# Designing a minibinder against a halobacterial secondary thiamine-phosphate synthase

The target is the secondary thiamine-phosphate synthase enzyme from Halobacteria.

Target sequence: MSGSFTVETDHGVSVTDVTDLVTERVPDNVEDGICTVHVPHTTAGVTINEAESGLLADVETILSTLVSDDQAYRHDEIDDNATAHLRSMLLGSSVSVPITDGHLDLGTWQSILFFDGDGPRRRTVTVAIVGDS

Starting binder: HPTKEENQKRLKALRGVARLLKRDIRMDRIAVRMLRKNGMHDFADAVADGVRILIAMLALVLRAIADIENQ

Backbone model:
């Protein structure tokens, strides 16, 4: 089973909590299984973590350290967004969450976080659910 | 030159990223097997391609950690 939704992002770098949008796509008849969230965009990504501003800032700090704005990138010769591509690769394009007793198995402090490194954009997020009823 | 305090903050963040990458790789590998078993081959291939990238990124993060620890 698969579906999709759209995230409209603001200027620059942003993080959006998409947990509710993903939860809405878990069918009522799946008791145990896996939910995979996939971002089919090279300048966006997805992760699971706490939606706490200090932690998100720490992640942004390390992304800026690993992929510095001060370096010359060959991709910037055509699009001026090389850092968005590279930072998105570090976060990843998919996450997978178990479904247990009909619910996403997310801890109290776990959110599904959508990252956009090159906003403003209309971003598609795809969701696939596989499981037993 | 980064200070000792700055390096400790960088190590904490890098170790956190490494833990997240390891979890995502593990869970996505399970997902790929289940997606393929259920005939969702194109979706599974997209996830598997992403896993290969995550493995490469984890290696880079682990190298960055080692470089700081060896200073």
């Amino acid at each position: 089973m698969s579906g999709s939704f759209t995230v409209e992002t603001d200027h620059g770098v942003s993080v959006t909590d998409v947990t509710d949008l993903v939860t809405e796509r878990v069918p009522d008849n799946v008791e145990d299984g896996i939910c995979t969230v996939h971002v089919p965009h090279t300048t966006a990504g997805v992760t699971i973590n706490e939606a706490e501003s200090g932690l998100l800032a720490d992640v942004e700090t390390i992304l800026s350290t690993l992929v510095s704005d001060d370096q010359a990138y060959r991709h910037d010769e055509i699009d001026d967004n090389a850092t968005a591509h590279l930072r998105s690769m570090l976060l990843g394009s998919s996450v997978s969450v178990p479904i247990t007793d009909g619910h996403l198995d997310l801890g109290t402090w776990q959110s599904i976080l959508f990252f956009d490194g090159d906003g403003p954009r209309r971003r598609t997020v795809t969701v696939a659910i596989v499981g037993d009823s | 030159h980064p200070t000792k305090e700055e390096n400790q903050k960088r190590l904490k963040a890098l170790r956190g990223v490494a833990r997240l990458l390891k979890r995502d790789i593990r869970m996505d590998r399970i997902a790929v097997r289940m997606l393929r078993k259920n005939g969702m081959h194109d979706f599974a291939d997209a996830v598997a391609d992403g896993v290969r990238i995550l493995i490469a990124m984890l290696a880079l993060v682990l190298r960055a950690i080692a470089d700081i620890e060896n200073q």

All structures and effects described here come from computation, and none was measured in an experiment.

## The target's strands and the helix at M89

What happens when the binder takes L20Y and F43H together? L20, in its first helix, grazes target T47, I48 and N49, while F43, in its second, lies against target T36, H38, T126, V127 and A128.

The variant ranks far worse, and the starting design remains the parent sequence, the best so far. No reliable binding pose emerges. A more polar ring may suit the strand surface poorly, but either substitution could be responsible.

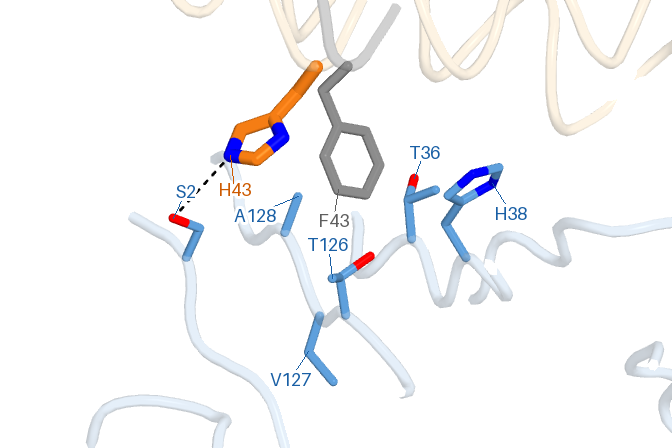
F43H beside target T36, H38, T126 and A128, with the old side chain gray, the new one orange and target residues blue. These views use one predicted model apiece and draw its polar contacts as dashes; some don't hold up in repeat predictions, and the text doesn't count them.

How does the binder fare with R10H and F43K? R10 has no steady partner on the target, and F43 covers the strand patch around target T36.

Predicted binding is greatly reduced, and the binder cannot be placed with confidence. Both variants that replace F43 share this result, which suggests that the patch favors a nonpolar ring, although neither isolates the position.

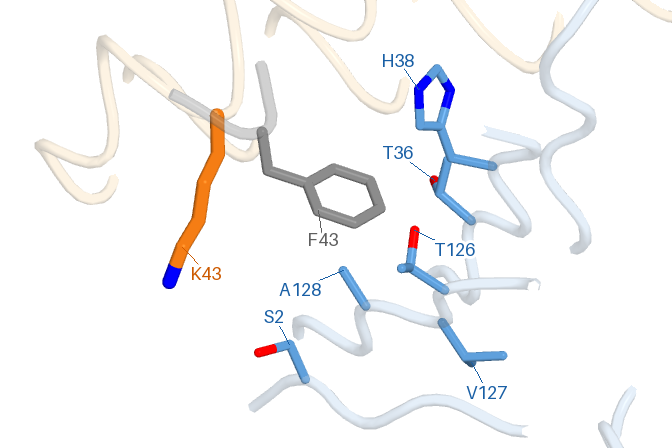
F43K, overlaid on the parent pose, near target T36, H38, T126 and A128.

What does M57H do alone? M57, in the binder's second helix, rests against the target's helical residues M89 and L90.

It is predicted to destabilize the complex severely, leaving no dependable pose. A flexible, oily methionine probably fits these hydrophobic neighbors in a way that a rigid, polar histidine cannot.

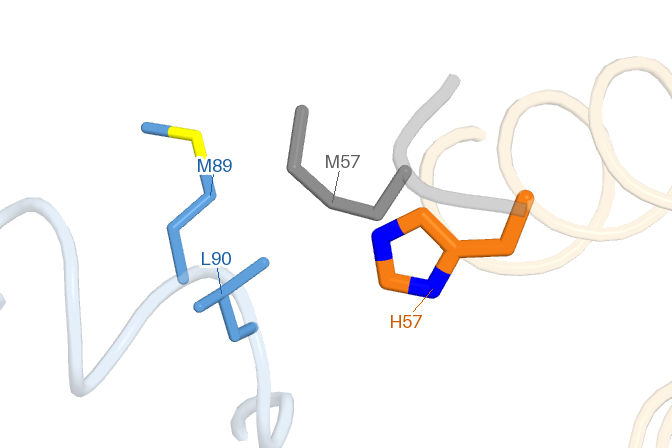
M57H with target M89 and L90.

## Around target S96 and the N-terminus

What follows from D28N in the binder's first helix? D28 contacts target S94 and hydrogen bonds to both the backbone and side chain of target S96.

This variant is a far better predicted binder and becomes the parent sequence. N28 keeps those contacts and adds a hydrogen bond to the S94 backbone. The likely reason is that an amide can both donate and accept hydrogen bonds along a strand, whereas a charged aspartate only accepts them.

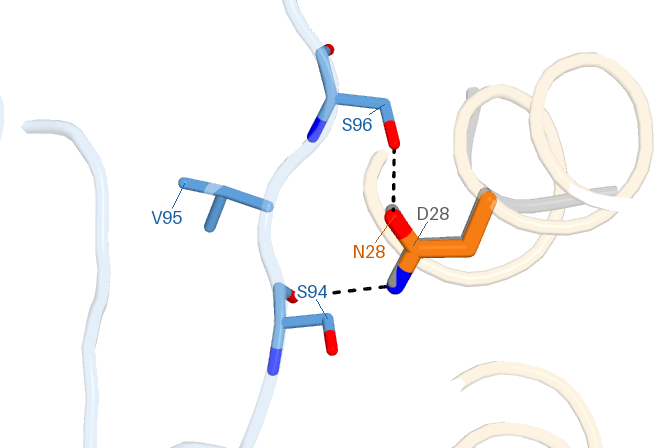
D28N with target S94, V95 and S96.

How does M40R, in the binder's loop, affect the complex? M40 only skims target M1, S2, A128 and V130.

Predicted binding is essentially unchanged, and the substitution is not kept. R40 hydrogen bonds to the backbone of target M1, but a bond to a presumably mobile chain end may be worth little.

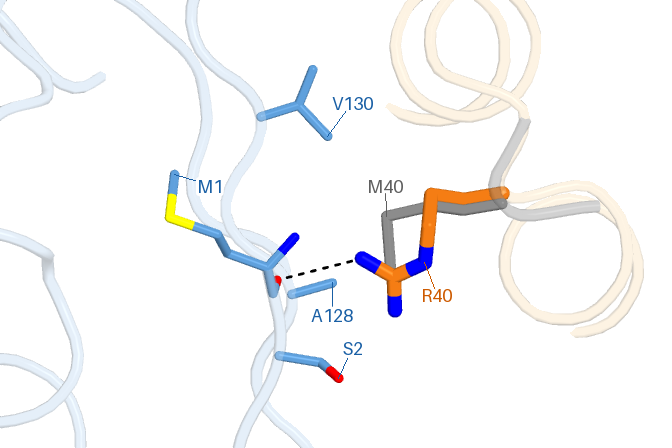
M40R with target M1, S2, A128 and V130.

## The binder's first helix across the target's strands

What is the effect of M27V with L35I? Binder M27 lies on target S96 and P98, and binder L35 meets target V130.

The modelled interaction gets much weaker. V27 reaches only S96, and I35 shifts to target T36. Binder M40 gains contact with target A128, while binder R23 stops resting against target I48. Both new side chains branch near the backbone and may fit the helix less well, but their effects cannot be separated.

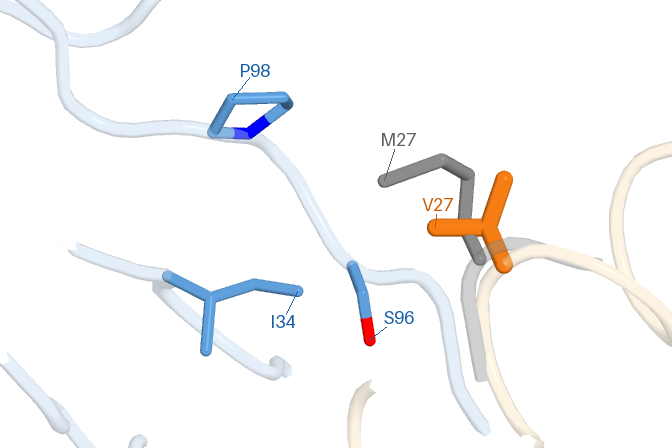
M27V with target I34, S96 and P98.

What about R23Q with M27F? Binder R23 leans on target I48 and hydrogen bonds to its backbone, while M27 spans target S96 and P98.

The pair ranks far worse. F27 retains both partners, but Q23 gives up I48 and merely brushes target Q110, and binder L54 loses target G92. Losing the long arginine's hold on I48 is a plausible cause, though the ring at 27 may contribute.

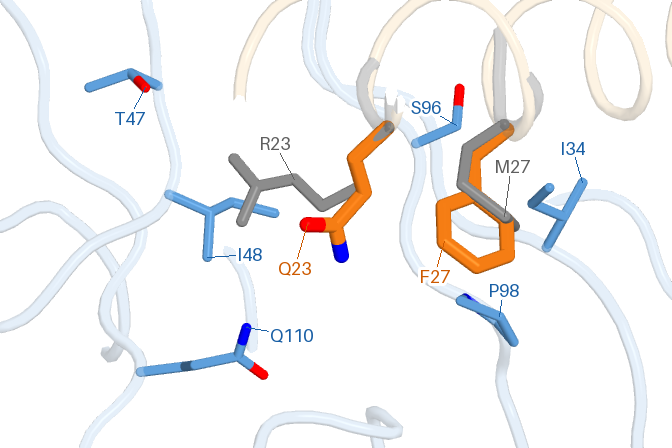
M27F and R23Q with target I48, S96, P98 and Q110.

How do A31F and L35A play out together? Binder A31 sits against target I34, and L35 against target V130.

The result is a much poorer predicted binder, with no trustworthy pose. A large ring at 31 may crowd the strand, while alanine at 35 may leave a gap.

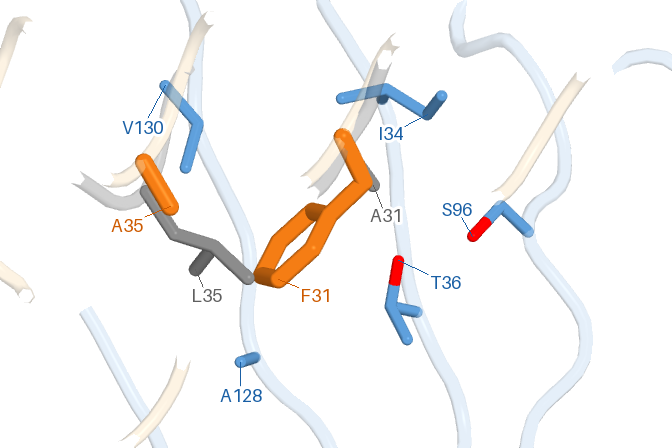
A31F and L35A with target I34, T36, A128 and V130.

What comes of pairing D24Y with L35I? Binder D24 lightly touches target T47, L91 and V95, and L35 contacts target V130.

Predicted binding is sharply reduced. Y24 hydrogen bonds to target T47 and the I48 backbone and lies on V95, while I35 moves to target T36. However, binder R23 loses its hold on I48 and binder A13 loses target I62. The tyrosine may gain its contacts by displacing R23, although L35I could share the blame.

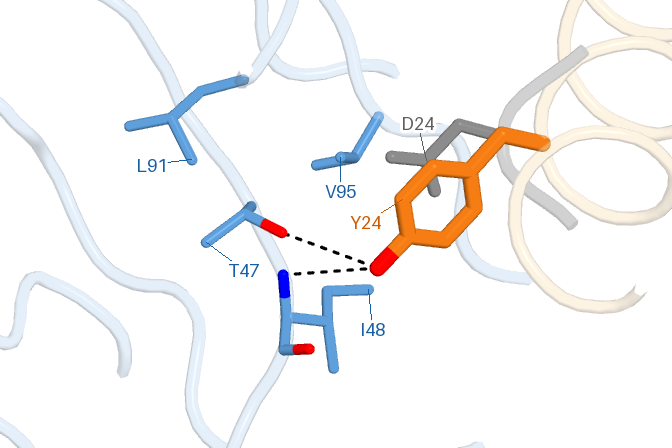
D24Y with target T47, I48, L91 and V95.

Where does M27H alone leave the binder? The methionine it replaces touches target S96 and P98.

It ranks worse than the parent sequence. H27 stays on S96 and hydrogen bonds to its backbone, but P98 is lost, as is the side-chain packing of binder R23 with target I48. The new bond apparently does not repay the loss of methionine's flexible, nonpolar fit.

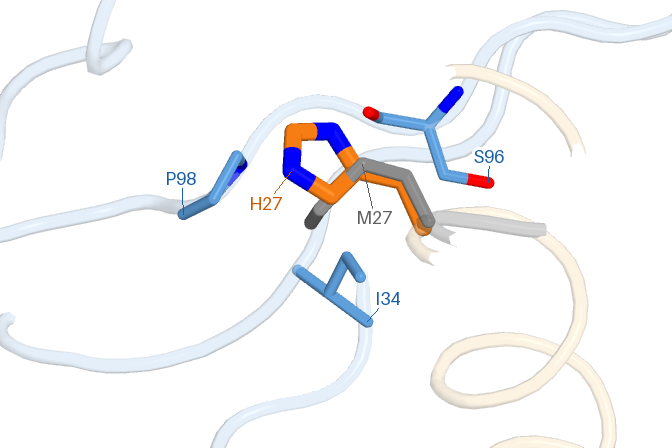
M27H with target I34, S96 and P98.

## Around target T36, H38 and A128

What does L35Y change? In the parent sequence, L35 rests on target V130.

Predicted binding is improved, and Y35 joins N28 in the parent sequence. The ring keeps V130 and also covers target T36 and A128, with hydrogen bonds to the backbones of those two and to the T36 side chain. Binder V47 loses its packing with target S94. This site may welcome a side chain that offers a polar group as well as surface contact.

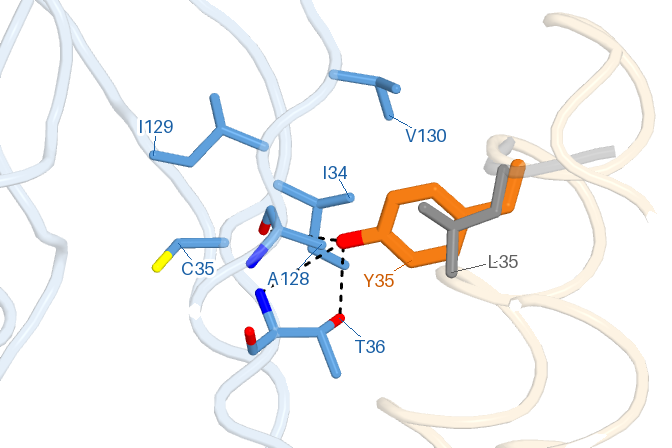
L35Y with target T36, A128 and V130.

What if the binder then takes Y35I? This replaces the tyrosine that bonds to target T36 and A128 and touches V130.

The modelled interaction gets weaker, so Y35 stays. I35 contacts only T36, although binder F43 picks up target T126. Isoleucine's shorter reach and lack of a polar group probably explain the decline.

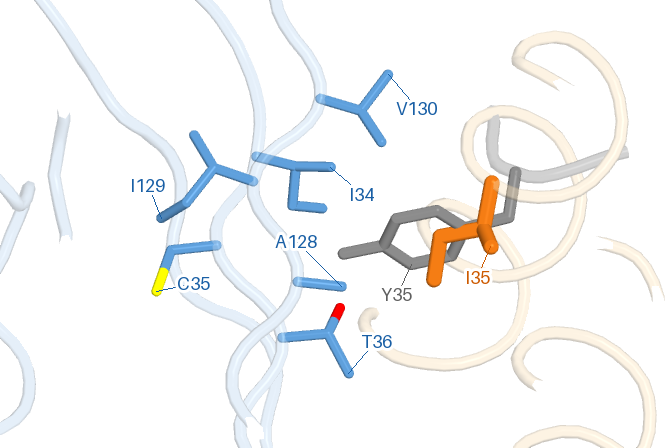
Y35I with target T36, A128 and V130.

How does the complex respond to K9E and A46K? Binder K9 has no steady target contact, and A46, in the second helix, now just grazes target H38.

The variant ranks about the same and is not carried forward. E9 finds no steady partner and K46 still only grazes H38, so these positions seem peripheral enough to tolerate changes in charge.

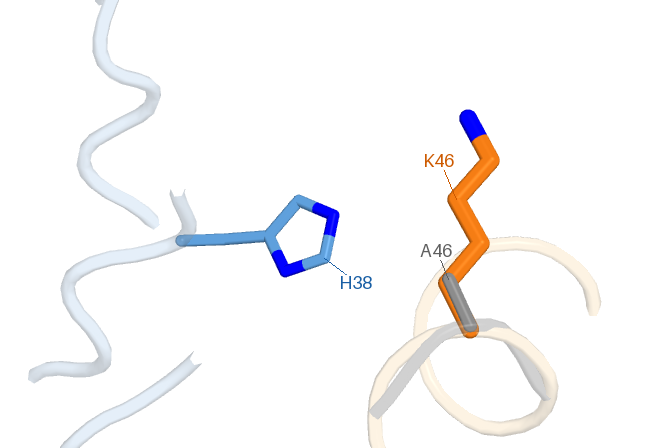
A46K with target H38.

## The binder's first helix, from target L90 to I34

What results from D24K with A66K? Binder D24 has slight contact with target T47, L91 and V95, and binder A66 has no steady contact.

Together they are predicted to destabilize the complex. K24 hydrogen bonds to target T47 and the backbones of V46 and L91, and lies along T47 and V95, while K66 stays unengaged. As in the D24Y variant, binder R23 loses its bond to target I48, suggesting that a long side chain at 24 competes with it. Neither variant isolates that effect.

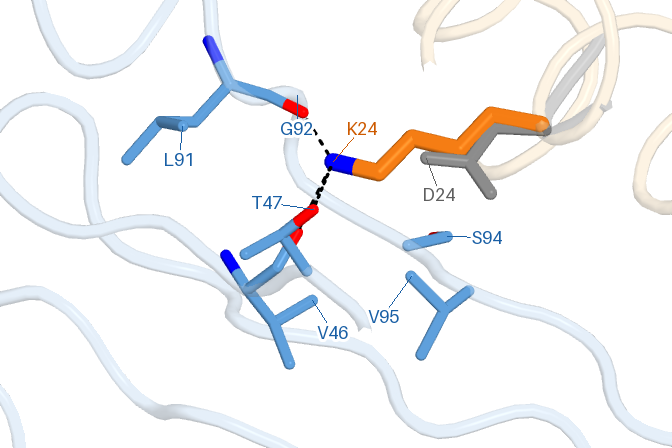
D24K with target V46, T47, L91 and V95.

What does the single substitution A31N do? The methyl group of binder A31 sits against target I34.

The variant is a far poorer predicted binder, and its placement on the target is uncertain. Asparagine is probably too large or too polar for this close hydrophobic contact.

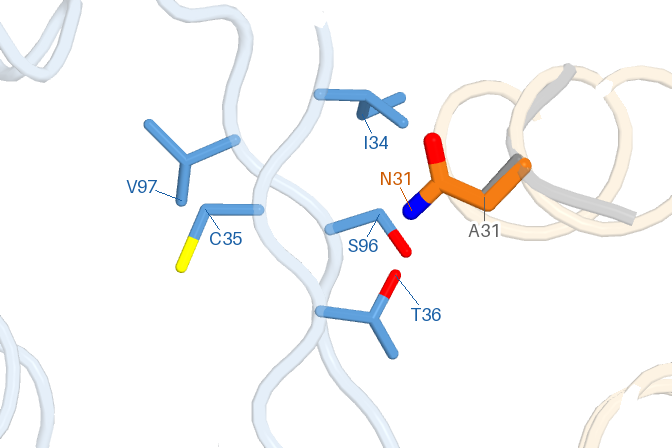
A31N, overlaid on the parent pose, near target I34, C35, T36 and S96.

How do L21Q and A46K fare together? Binder L21 brushes target L90, and A46 brushes target H38.

The modelled interaction gets stronger, and both substitutions enter the parent sequence. Q21 hydrogen bonds to the L90 backbone, and binder A13 and V17 gain contact with target L66. K46 remains marginal and made no evident difference alongside K9E, so the glutamine's amide is the likelier cause, though it is not tested alone.

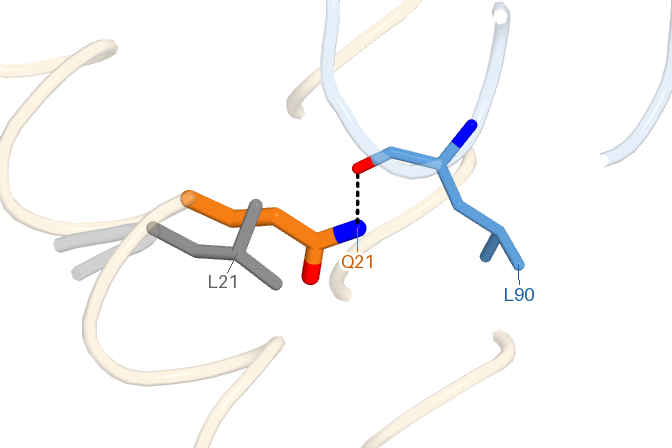
L21Q with target L90.

What happens with A31L and V47L? Binder A31 contacts target I34, while V47, in the second helix, only skims target T36 and S94.

Predicted binding is greatly reduced, and no convincing pose is found. Both substitutions stay hydrophobic but add bulk, so crowding against the strands is a reasonable guess.

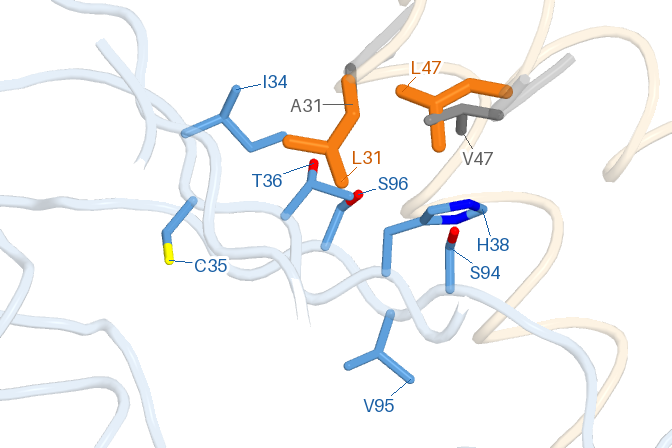
A31L and V47L, overlaid on the parent pose, near target I34, T36, H38 and S94.

What does A31F do by itself? It again replaces the alanine next to target I34, this time with tyrosine at binder position 35.

It ranks far worse and yields no reliable pose. Every larger residue tried at 31, polar or not, accompanies the same outcome, which points to a lack of room between helix and strand.

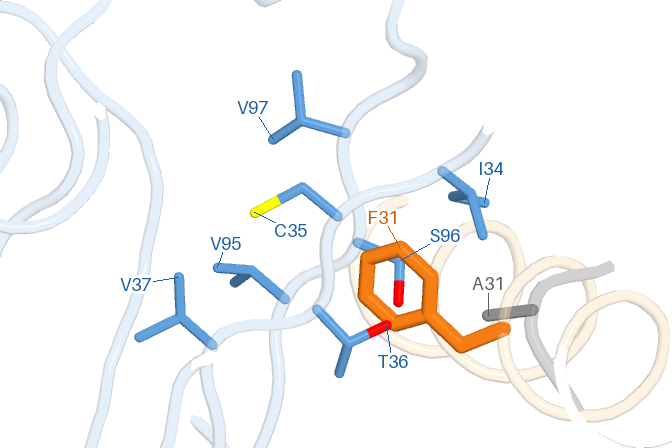
A31F, overlaid on the parent pose, near target I34, T36, V95 and S96.

What is the effect of D24S with Y35N? Binder D24 lightly touches target T47, L91, S94 and V95, while Y35 bonds to target T36 and A128 and covers V130.

Predicted binding is about the same, so the parent sequence stands. S24 makes only slight contacts, and N35 keeps V130 without the tyrosine's hydrogen bonds. Binder A13, V17 and I30 gain target T65, L90 and I34, respectively, while binder M34 loses V130. These gains or the serine may compensate, but the contacts do not settle why losing tyrosine costs so little.

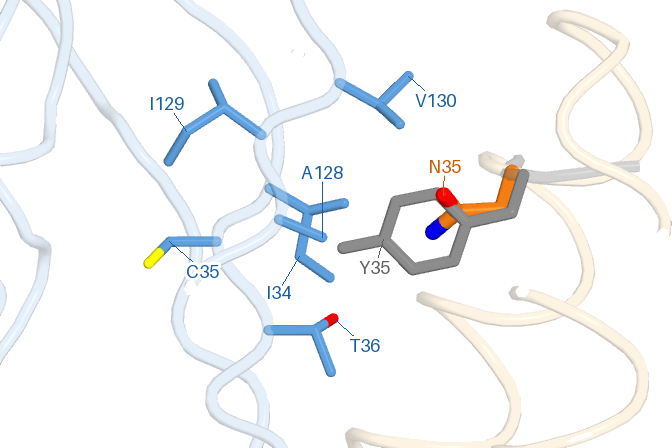
Y35N with target T36, A128 and V130.

## The whole interface

The best design carries L21Q, D28N, L35Y and A46K. It ranks far better than the start, and its interface is predicted with confidence.

Final binder: HPTKEENQKRLKALRGVARLQKRDIRMNRIAVRMYRKNGMHDFADKVADGVRILIAMLALVLRAIADIENQ

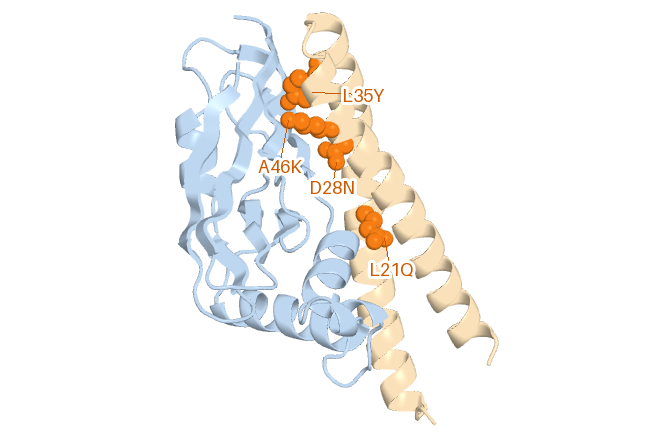
The final complex, with the target pale blue, the binder pale orange and the side chains that differ from the start as orange spheres.

The predictions favor a first helix whose neutral polar side chains hydrogen bond to the target's backbone. The clearest case is asparagine at binder position 28, facing target S94 and S96. Glutamine at 21 probably helps at target L90. At 35, tyrosine is preferred to leucine or isoleucine against target T36, A128 and V130, although asparagine is tolerated alongside D24S.

Around those bonds, the predictions favor well-fitted nonpolar residues on the binder: a small alanine at 31 against target I34, methionine at 27 over target S96 and P98, methionine at 57 on target M89 and L90, and probably phenylalanine at 43 over target T36, H38 and A128. Binder A13, L14 and V17 also meet target L66, though none of them is varied.

They disfavor added bulk at 31, histidine at 27 or 57, and probably polar replacements at 43. Binder R23 appears worth keeping on target I48, with a short side chain beside it at 24, since variants with long residues there rank worse despite their new hydrogen bonds.